How can a binder cover exposed hydrophobic side chains while satisfying the backbone groups and acidic residues around them? That is the problem posed by this site on an FeS cluster biogenesis domain-containing protein from Lactobacillus, and the binder here is a nanobody. All structures and outcomes below come from computation, so effects on binding are plausible guesses rather than measurements.

Target sequence: MVKMTFSPEARDFLQKKLGNKAVLLLALNDGSNKYSLQGGTCTIGANFQFVALDQADADYQIKIDNDLGLDLYTGQAEMGFLDDSLSVGEQYGMLSLSDGSGLIDSAVGVNVYEPSKLTAEQIQNGASC

Starting nanobody: QLQLVESGGGLVQAGGSMRLSCAASGTFSVSKWGWHRQAPGKQRELVAKISSSGTTYDDSVKGRFTISRDNTKNTVYLQMNSLKVEDTAVYYCAARTSSGYHSVYWGQGTQVTVSS

In silico complex, binder last:
Amino acid sequence: MVKMTFSPEARDFLQKKLGNKAVLLLALNDGSNKYSLQGGTCTIGANFQFVALDQADADYQIKIDNDLGLDLYTGQAEMGFLDDSLSVGEQYGMLSLSDGSGLIDSAVGVNVYEPSKLTAEQIQNGASC
Amino acid sequence: QLQLVESGGGLVQAGGSMRLSCAASGTFSVSKWGWHRQAPGKQRELVAKISSSGTTYDDSVKGRFTISRDNTKNTVYLQMNSLKVEDTAVYYCAARTSSGYHSVYWGQGTQVTVSS
Repeated sequence: MVKMTFSPEARDFLQKKLGNKAVLLLALNDGSNKYSLQGGTCTIGANFQFVALDQADADYQIKIDNDLGLDLYTGQAEMGFLDDSLSVGEQYGMLSLSDGSGLIDSAVGVNVYEPSKLTAEQIQNGASC
Repeated sequence: QLQLVESGGGLVQAGGSMRLSCAASGTFSVSKWGWHRQAPGKQRELVAKISSSGTTYDDSVKGRFTISRDNTKNTVYLQMNSLKVEDTAVYYCAARTSSGYHSVYWGQGTQVTVSS
């Protein structure tokens, strides 16, 4: 079972951003999925993001139990980089993600998703490696 | 920056064996390795991962696949035994670094085709 805890600062930051969105994903922001806002490369790397949605996405079915009571999910690709116990902090307007093995990502974004924006395929055209 | 290069894929008969390798170049150490695969028309799925906290395998490959690493070569391996047609996919190496601003890296993938 995957669990996530949020610092008070991260909770406050996220709650300001989420509005009325019902579902939250932890997703890679690497050009590999339709929510990506950037394409990564082997030499540059990529970051995680939270994606706020109106409804669940069948491609993200791994539930993350959490201390904010959010409908929070992730996918198989994301779990390759994560242990089962996750922590989210906030500093200087940036979310950070850690697990039992240490810091994962110091620049986790928040994407309040609108379906009419660029698709992952459009972003992926810039990816290499 | 970190670059991942997979090797070892190809065509193999069902019941056969194959070993994949992935080497990382660059100045960052890898804290967690993963092997993922994507079959035609399916989502990319986690096959196996390894870190200082241990190994994890997808249920479909337990007992057949073994992930291992050589920290002196900054390389991860996937030994695949008793291969089945359903193992046919593009296999991707994945790495998480222990430092740096960007923490997640993918290889370009290597095709594994298991024929009956």

Numbering runs sequentially along each chain, without an antibody scheme. At the start, the binder's CDR3 lies along target residues T43 to N47 and reaches target F81, with CDR1, CDR2 and framework residues adding contacts.

## Mutant 1

Problem: What do the CDR3 substitutions R96F, S103W and V104M do to the starting design?

Solution: They are predicted to be very harmful and are not kept. Originally, binder R96 forms a salt bridge with target D99, S103 hydrogen-bonds to the target backbone, and V104 nestles among target L28, A46, F48 and F81. The mutant cannot be placed reliably, so lost charge and crowding are only possible causes.

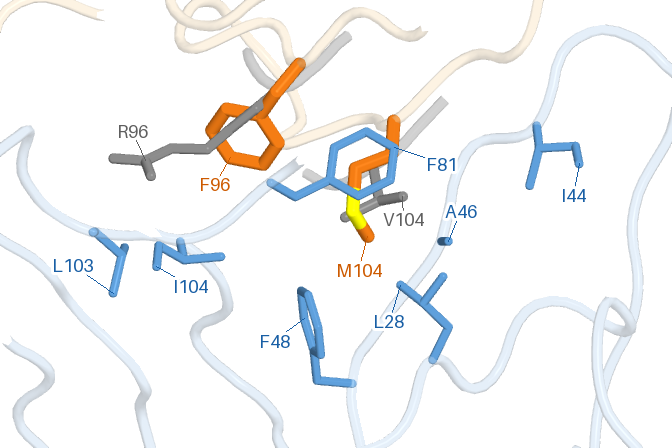
V104M and R96F, with old side chains gray and new ones orange, near target L28, F48, F81 and I104 in blue. Throughout, dashed lines are the polar contacts of just the one model drawn; some don't hold up in repeat predictions, and the text doesn't count them.

## Mutant 2

Problem: How does the start fare with K32W, H102Q and Y105T?

Solution: It underperforms badly in silico. The substitutions remove the lysine paired with target D83 and two rings that rest against target I44 and G45. No dependable arrangement emerges to show which loss matters.

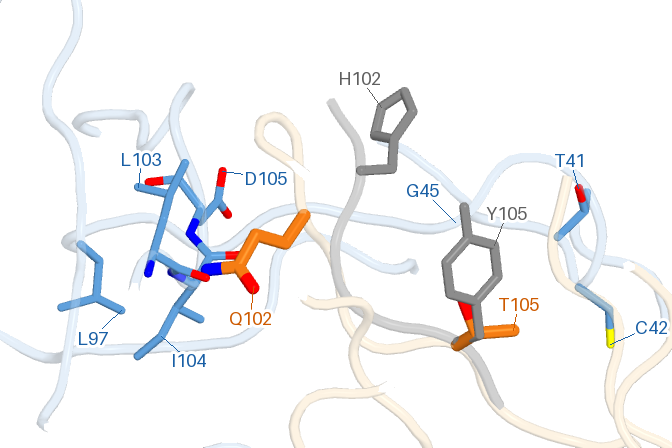
H102Q and Y105T, overlaid on the earlier pose, near target C42, G45 and D105.

## Mutant 3

Problem: What if K32E alone reverses a charge in CDR1?

Solution: The reversal is predicted to be damaging. Binder K32 lies against target F81 and L82 and pairs with D83, whereas E32 only grazes target G80 and S101. A carboxylate probably suits this acidic neighborhood poorly.

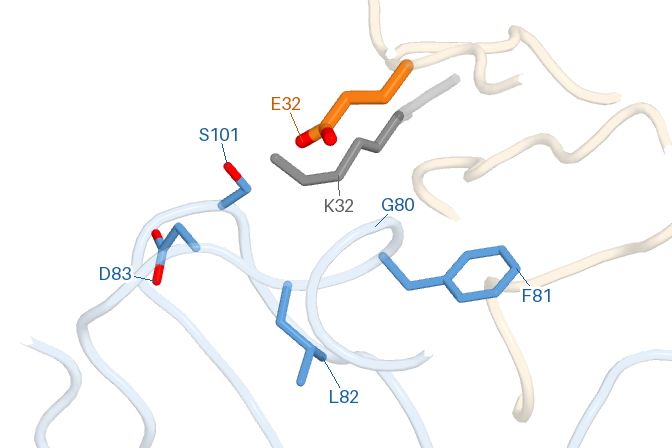
K32E beside target F81, L82 and D83.

## Mutant 4

Problem: What follows from K49Q, A94M and R96I together?

Solution: The combination is predicted to be severely damaging. In the start, binder K49 hydrogen-bonds to the backbone of target M79 and L82, A94 touches target F81, and R96 pairs with target D99. Removing two cationic donors may be costly, but without a trustworthy pose the cause stays open.

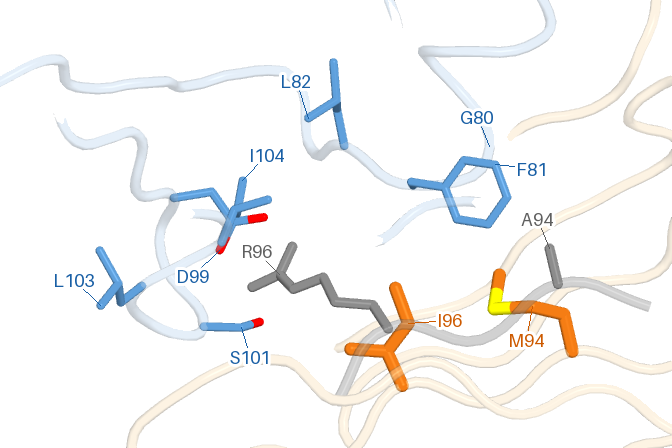
R96I and A94M near target G80, F81 and D99.

## Mutant 5

Problem: Where do S53D, R96S and Y101F leave the design?

Solution: They are predicted to be harmless but bring no gain, so the start remains the best design so far. Binder S96 loses the salt bridge to target D99, D53 sits near the like-charged target D83, and F101 keeps the tyrosine's contacts. Binder K32 now pairs with target D99, which may compensate for the missing arginine.

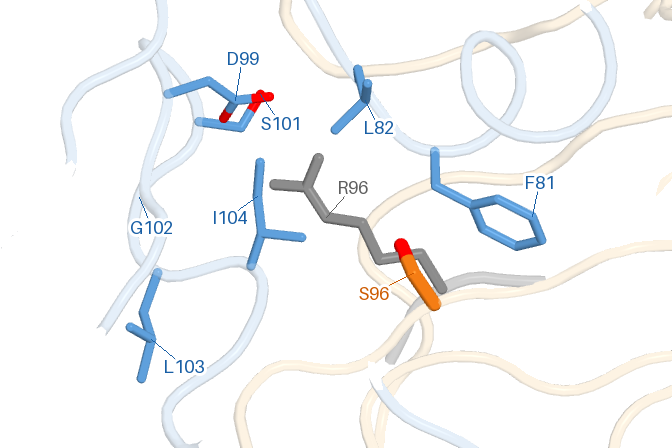
R96S near target F81, D99 and I104.

## Mutant 6

Problem: What should we expect of K49L, Y101N and S103F?

Solution: This mutant falls far short of the start in silico. Leucine cannot reproduce the hydrogen bonds from binder K49 to the target backbone, and phenylalanine replaces a small hydroxyl-bearing residue beside target I104. Either could matter, as could Y101N, but the modelled complex is too uncertain to tell.

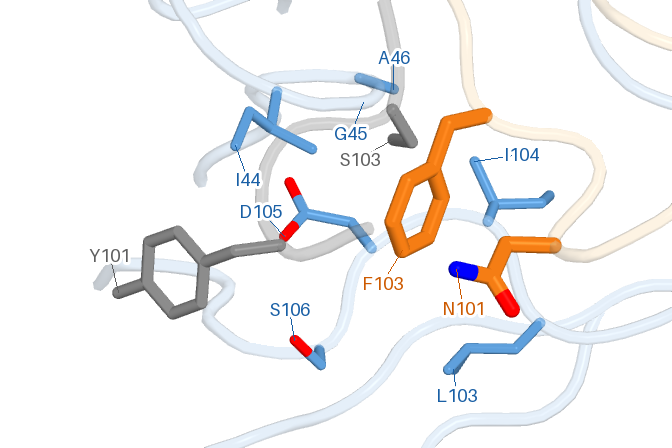
S103F and Y101N near target A46, I104 and S106.

## Mutant 7

Problem: How does the site respond to the polar substitution V104N?

Solution: It is predicted to be harmful. Binder N104 keeps the backbone hydrogen bond to target A46, adds one to target I104 and still touches target F81, but no longer packs against L28, A46 or F48. An amide seems a poor match for this hydrophobic patch.

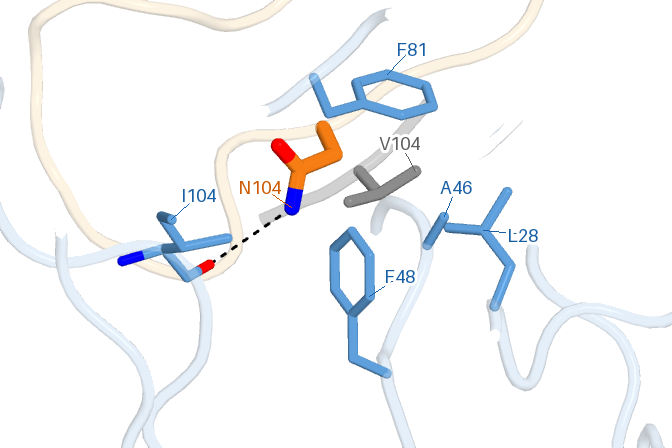
V104N among target L28, A46, F48 and F81.

## Mutant 8

Problem: What is the effect of pairing K49Q with R96M?

Solution: The pair underperforms the start in silico. Binder Q49 still touches target G80, and M96 touches target F81 and I104, but both positions lose their hydrogen bonds to the target backbone. Binder K32 takes over target D99 while giving up D83. Packing alone apparently does not replace the polar contacts.

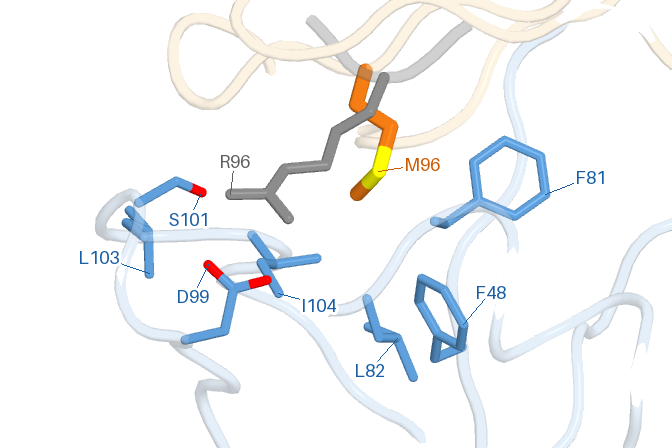
R96M near target F81, D99 and I104.

## Mutant 9

Problem: What does a larger ring do in Y105W?

Solution: It is predicted to be tolerated, with no advantage, and is not kept. Tryptophan covers target T43, I44 and G45 as tyrosine does, suggesting that either aromatic face suits this loop.

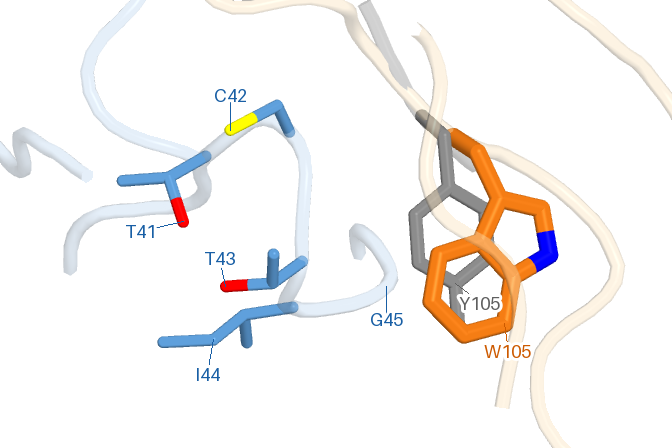
Y105W against target T43, I44 and G45.

## Mutant 10

Problem: How do T56K, Y101E and V104A compare with the start?

Solution: The mutant outperforms it in silico and becomes the best design so far. Binder A104 retains the backbone bond to target A46 and contact with F48 and F81. Binder E101 bonds backbone to backbone with target S106, where tyrosine engaged target N47 and A107, and K56 makes no lasting contact. CDR3 may settle better along target L103 to S106, though no single substitution can take the credit.

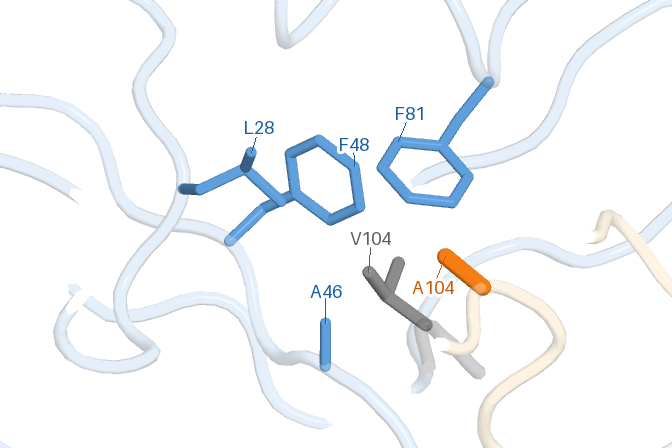
V104A among target L28, A46, F48 and F81.

## Mutant 11

Problem: With those three substitutions carried forward, what does E101I do?

Solution: The change is predicted to be neutral, and glutamate stays. Isoleucine adds contact with target L103 and preserves the backbone bond to target S106. Here the main chain probably matters more than the side chain.

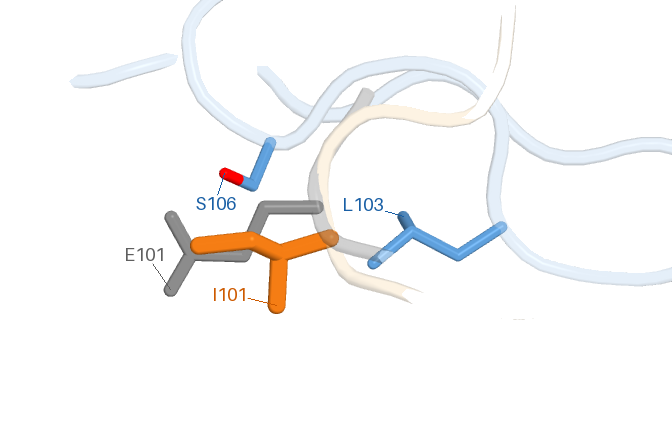
E101I beside target L103 and S106.

## Mutant 12

Problem: What happens when A104P puts proline into CDR3?

Solution: Proline is predicted to be highly damaging. It keeps a backbone bond to target A46 and even regains packing against target L28 and A46, yet binder E101 and S103 lose their bonds to the backbone of target S106 and L103, respectively. The rigid ring may distort the neighboring loop.

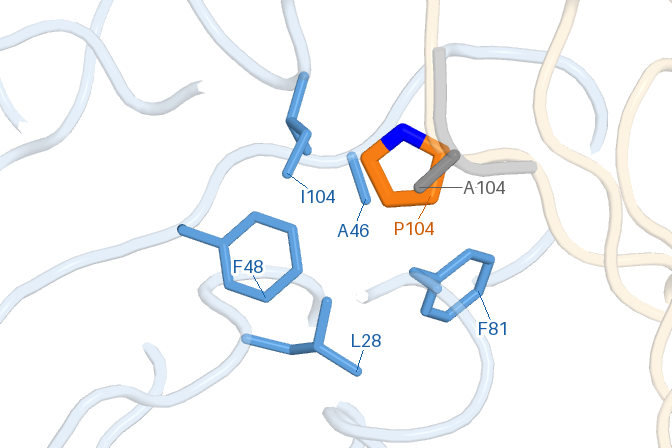
A104P among target L28, A46, F48 and F81.

## Mutant 13

Problem: What comes of combining K32M and S103T?

Solution: Together they are predicted to be advantageous, and both are carried forward. Binder M32 gives up the salt bridge to target D83 and lies against target F81 and L82. Binder T103 keeps serine's hydrogen bonds, adding another bond and packing at target I104. Either substitution may help by covering more nonpolar surface.

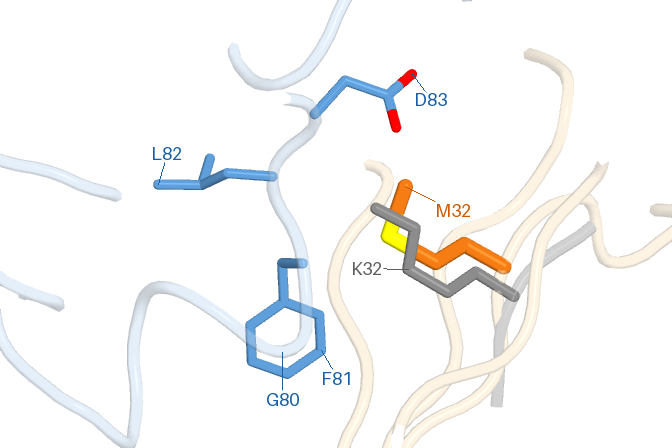
K32M beside target F81, L82 and D83.

## Mutant 14

Problem: How do A94I and T103L affect this new design?

Solution: In silico, the mutant underperforms by a wide margin. The binder's new leucine touches target L103 and I104 but makes none of threonine's hydrogen bonds, and binder E101 loses its bond to target S106. Binder I94 adds bulk against target G80 and F81. Lost backbone pairing, crowding or both could be responsible.

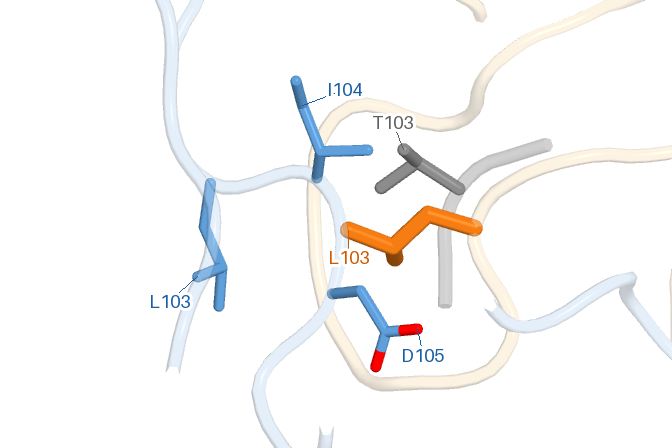
Binder T103L beside target L103, I104 and D105.

## Mutant 15

Problem: What does the longer, charged side chain of H102R bring?

Solution: Arginine is predicted to be helpful and joins the best design so far. Histidine touches target G45 and hydrogen-bonds to N47 and D105. Arginine keeps the N47 bond and stretches along target I44 to N47, while binder L2 gains a backbone bond with target T43. Broader coverage of this loop is the likely benefit.

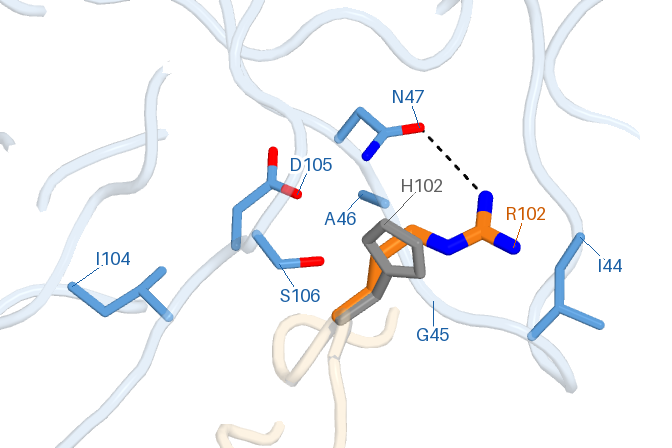
H102R alongside target I44, G45, A46 and N47.

## Mutant 16

Problem: What if M32I and R102L introduce two branched side chains?

Solution: The pair is predicted to be harmful and is dropped. Binder L102 touches only target G45, losing the bond to N47, and I32 trades target F81 for D83. Backbone pairing with target T43, I104 and S106 also disappears, suggesting a wider loosening.

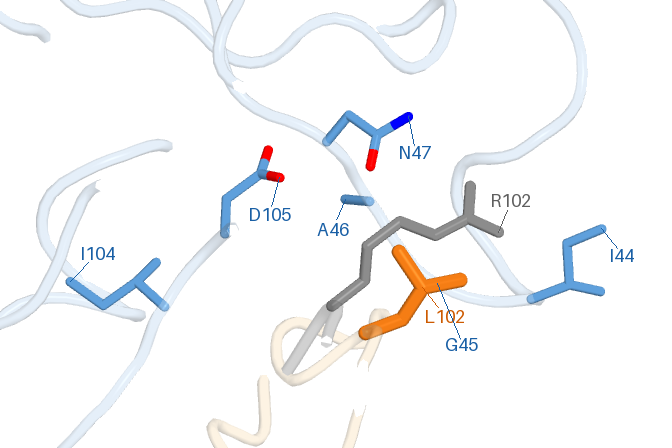
R102L alongside target I44, G45, A46 and N47.

## Mutant 17

Problem: How does the best design so far respond to R96Q alone?

Solution: This substitution is predicted to be very damaging. Glutamine still bonds to the backbone of target F81, but loses the salt bridge to D99, the bond to G102 and contact with I104. The contrast with the tolerated R96S combination may lie at binder position 32: lysine could take over target D99, whereas methionine cannot.

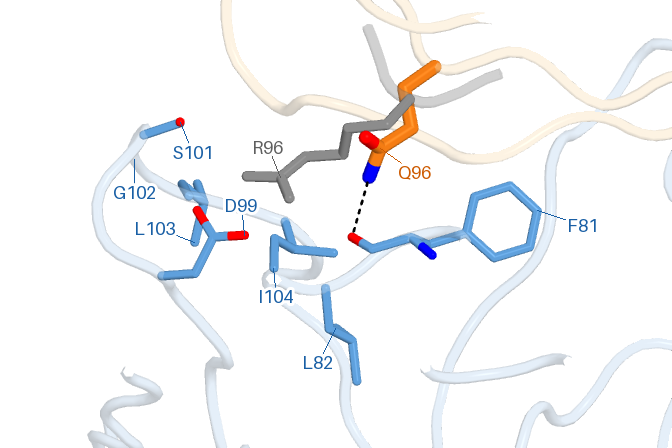
R96Q near target F81, D99, G102 and I104.

## What this target wants

The best design overall is mutant 15, which carries K32M, T56K, Y101E, H102R, S103T and V104A and far outperforms the start in silico.

Final sequence: QLQLVESGGGLVQAGGSMRLSCAASGTFSVSMWGWHRQAPGKQRELVAKISSSGTKYDDSVKGRFTISRDNTKNTVYLQMNSLKVEDTAVYYCAARTSSGERTAYWGQGTQVTVSS

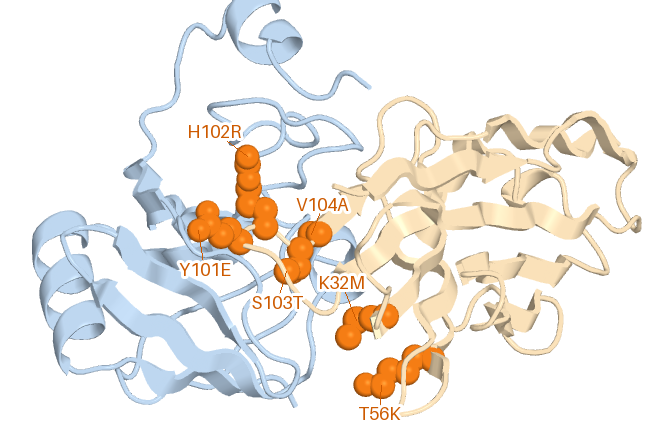
The final complex, with the target pale blue, the binder pale orange and side chains that differ from the start as orange spheres.

The predictions favor a CDR3 whose backbone pairs with target A46, I104 and S106. Along it, they favor arginine at binder position 102, a small hydroxyl-bearing residue at 103 and a small nonpolar one at 104. Either tyrosine or tryptophan serves at 105, and position 101 is permissive.

They also favor a positive partner for target D99, supplied by binder R96, and nonpolar cover for target F81 from binder M32, A94, A104 and W106. Binder K49 supplies hydrogen bonds to the nearby target backbone. Support for M32, T103, A104, K49 and A94 rests largely on combined substitutions, and W106 is never varied.

The predictions disfavor glutamate at binder position 32, asparagine or proline at 104, combinations that put bulk at 94 or 103, and leaving target D99 unpaired. Extra hydrophobic contact is not expected to repay the loss of backbone pairing.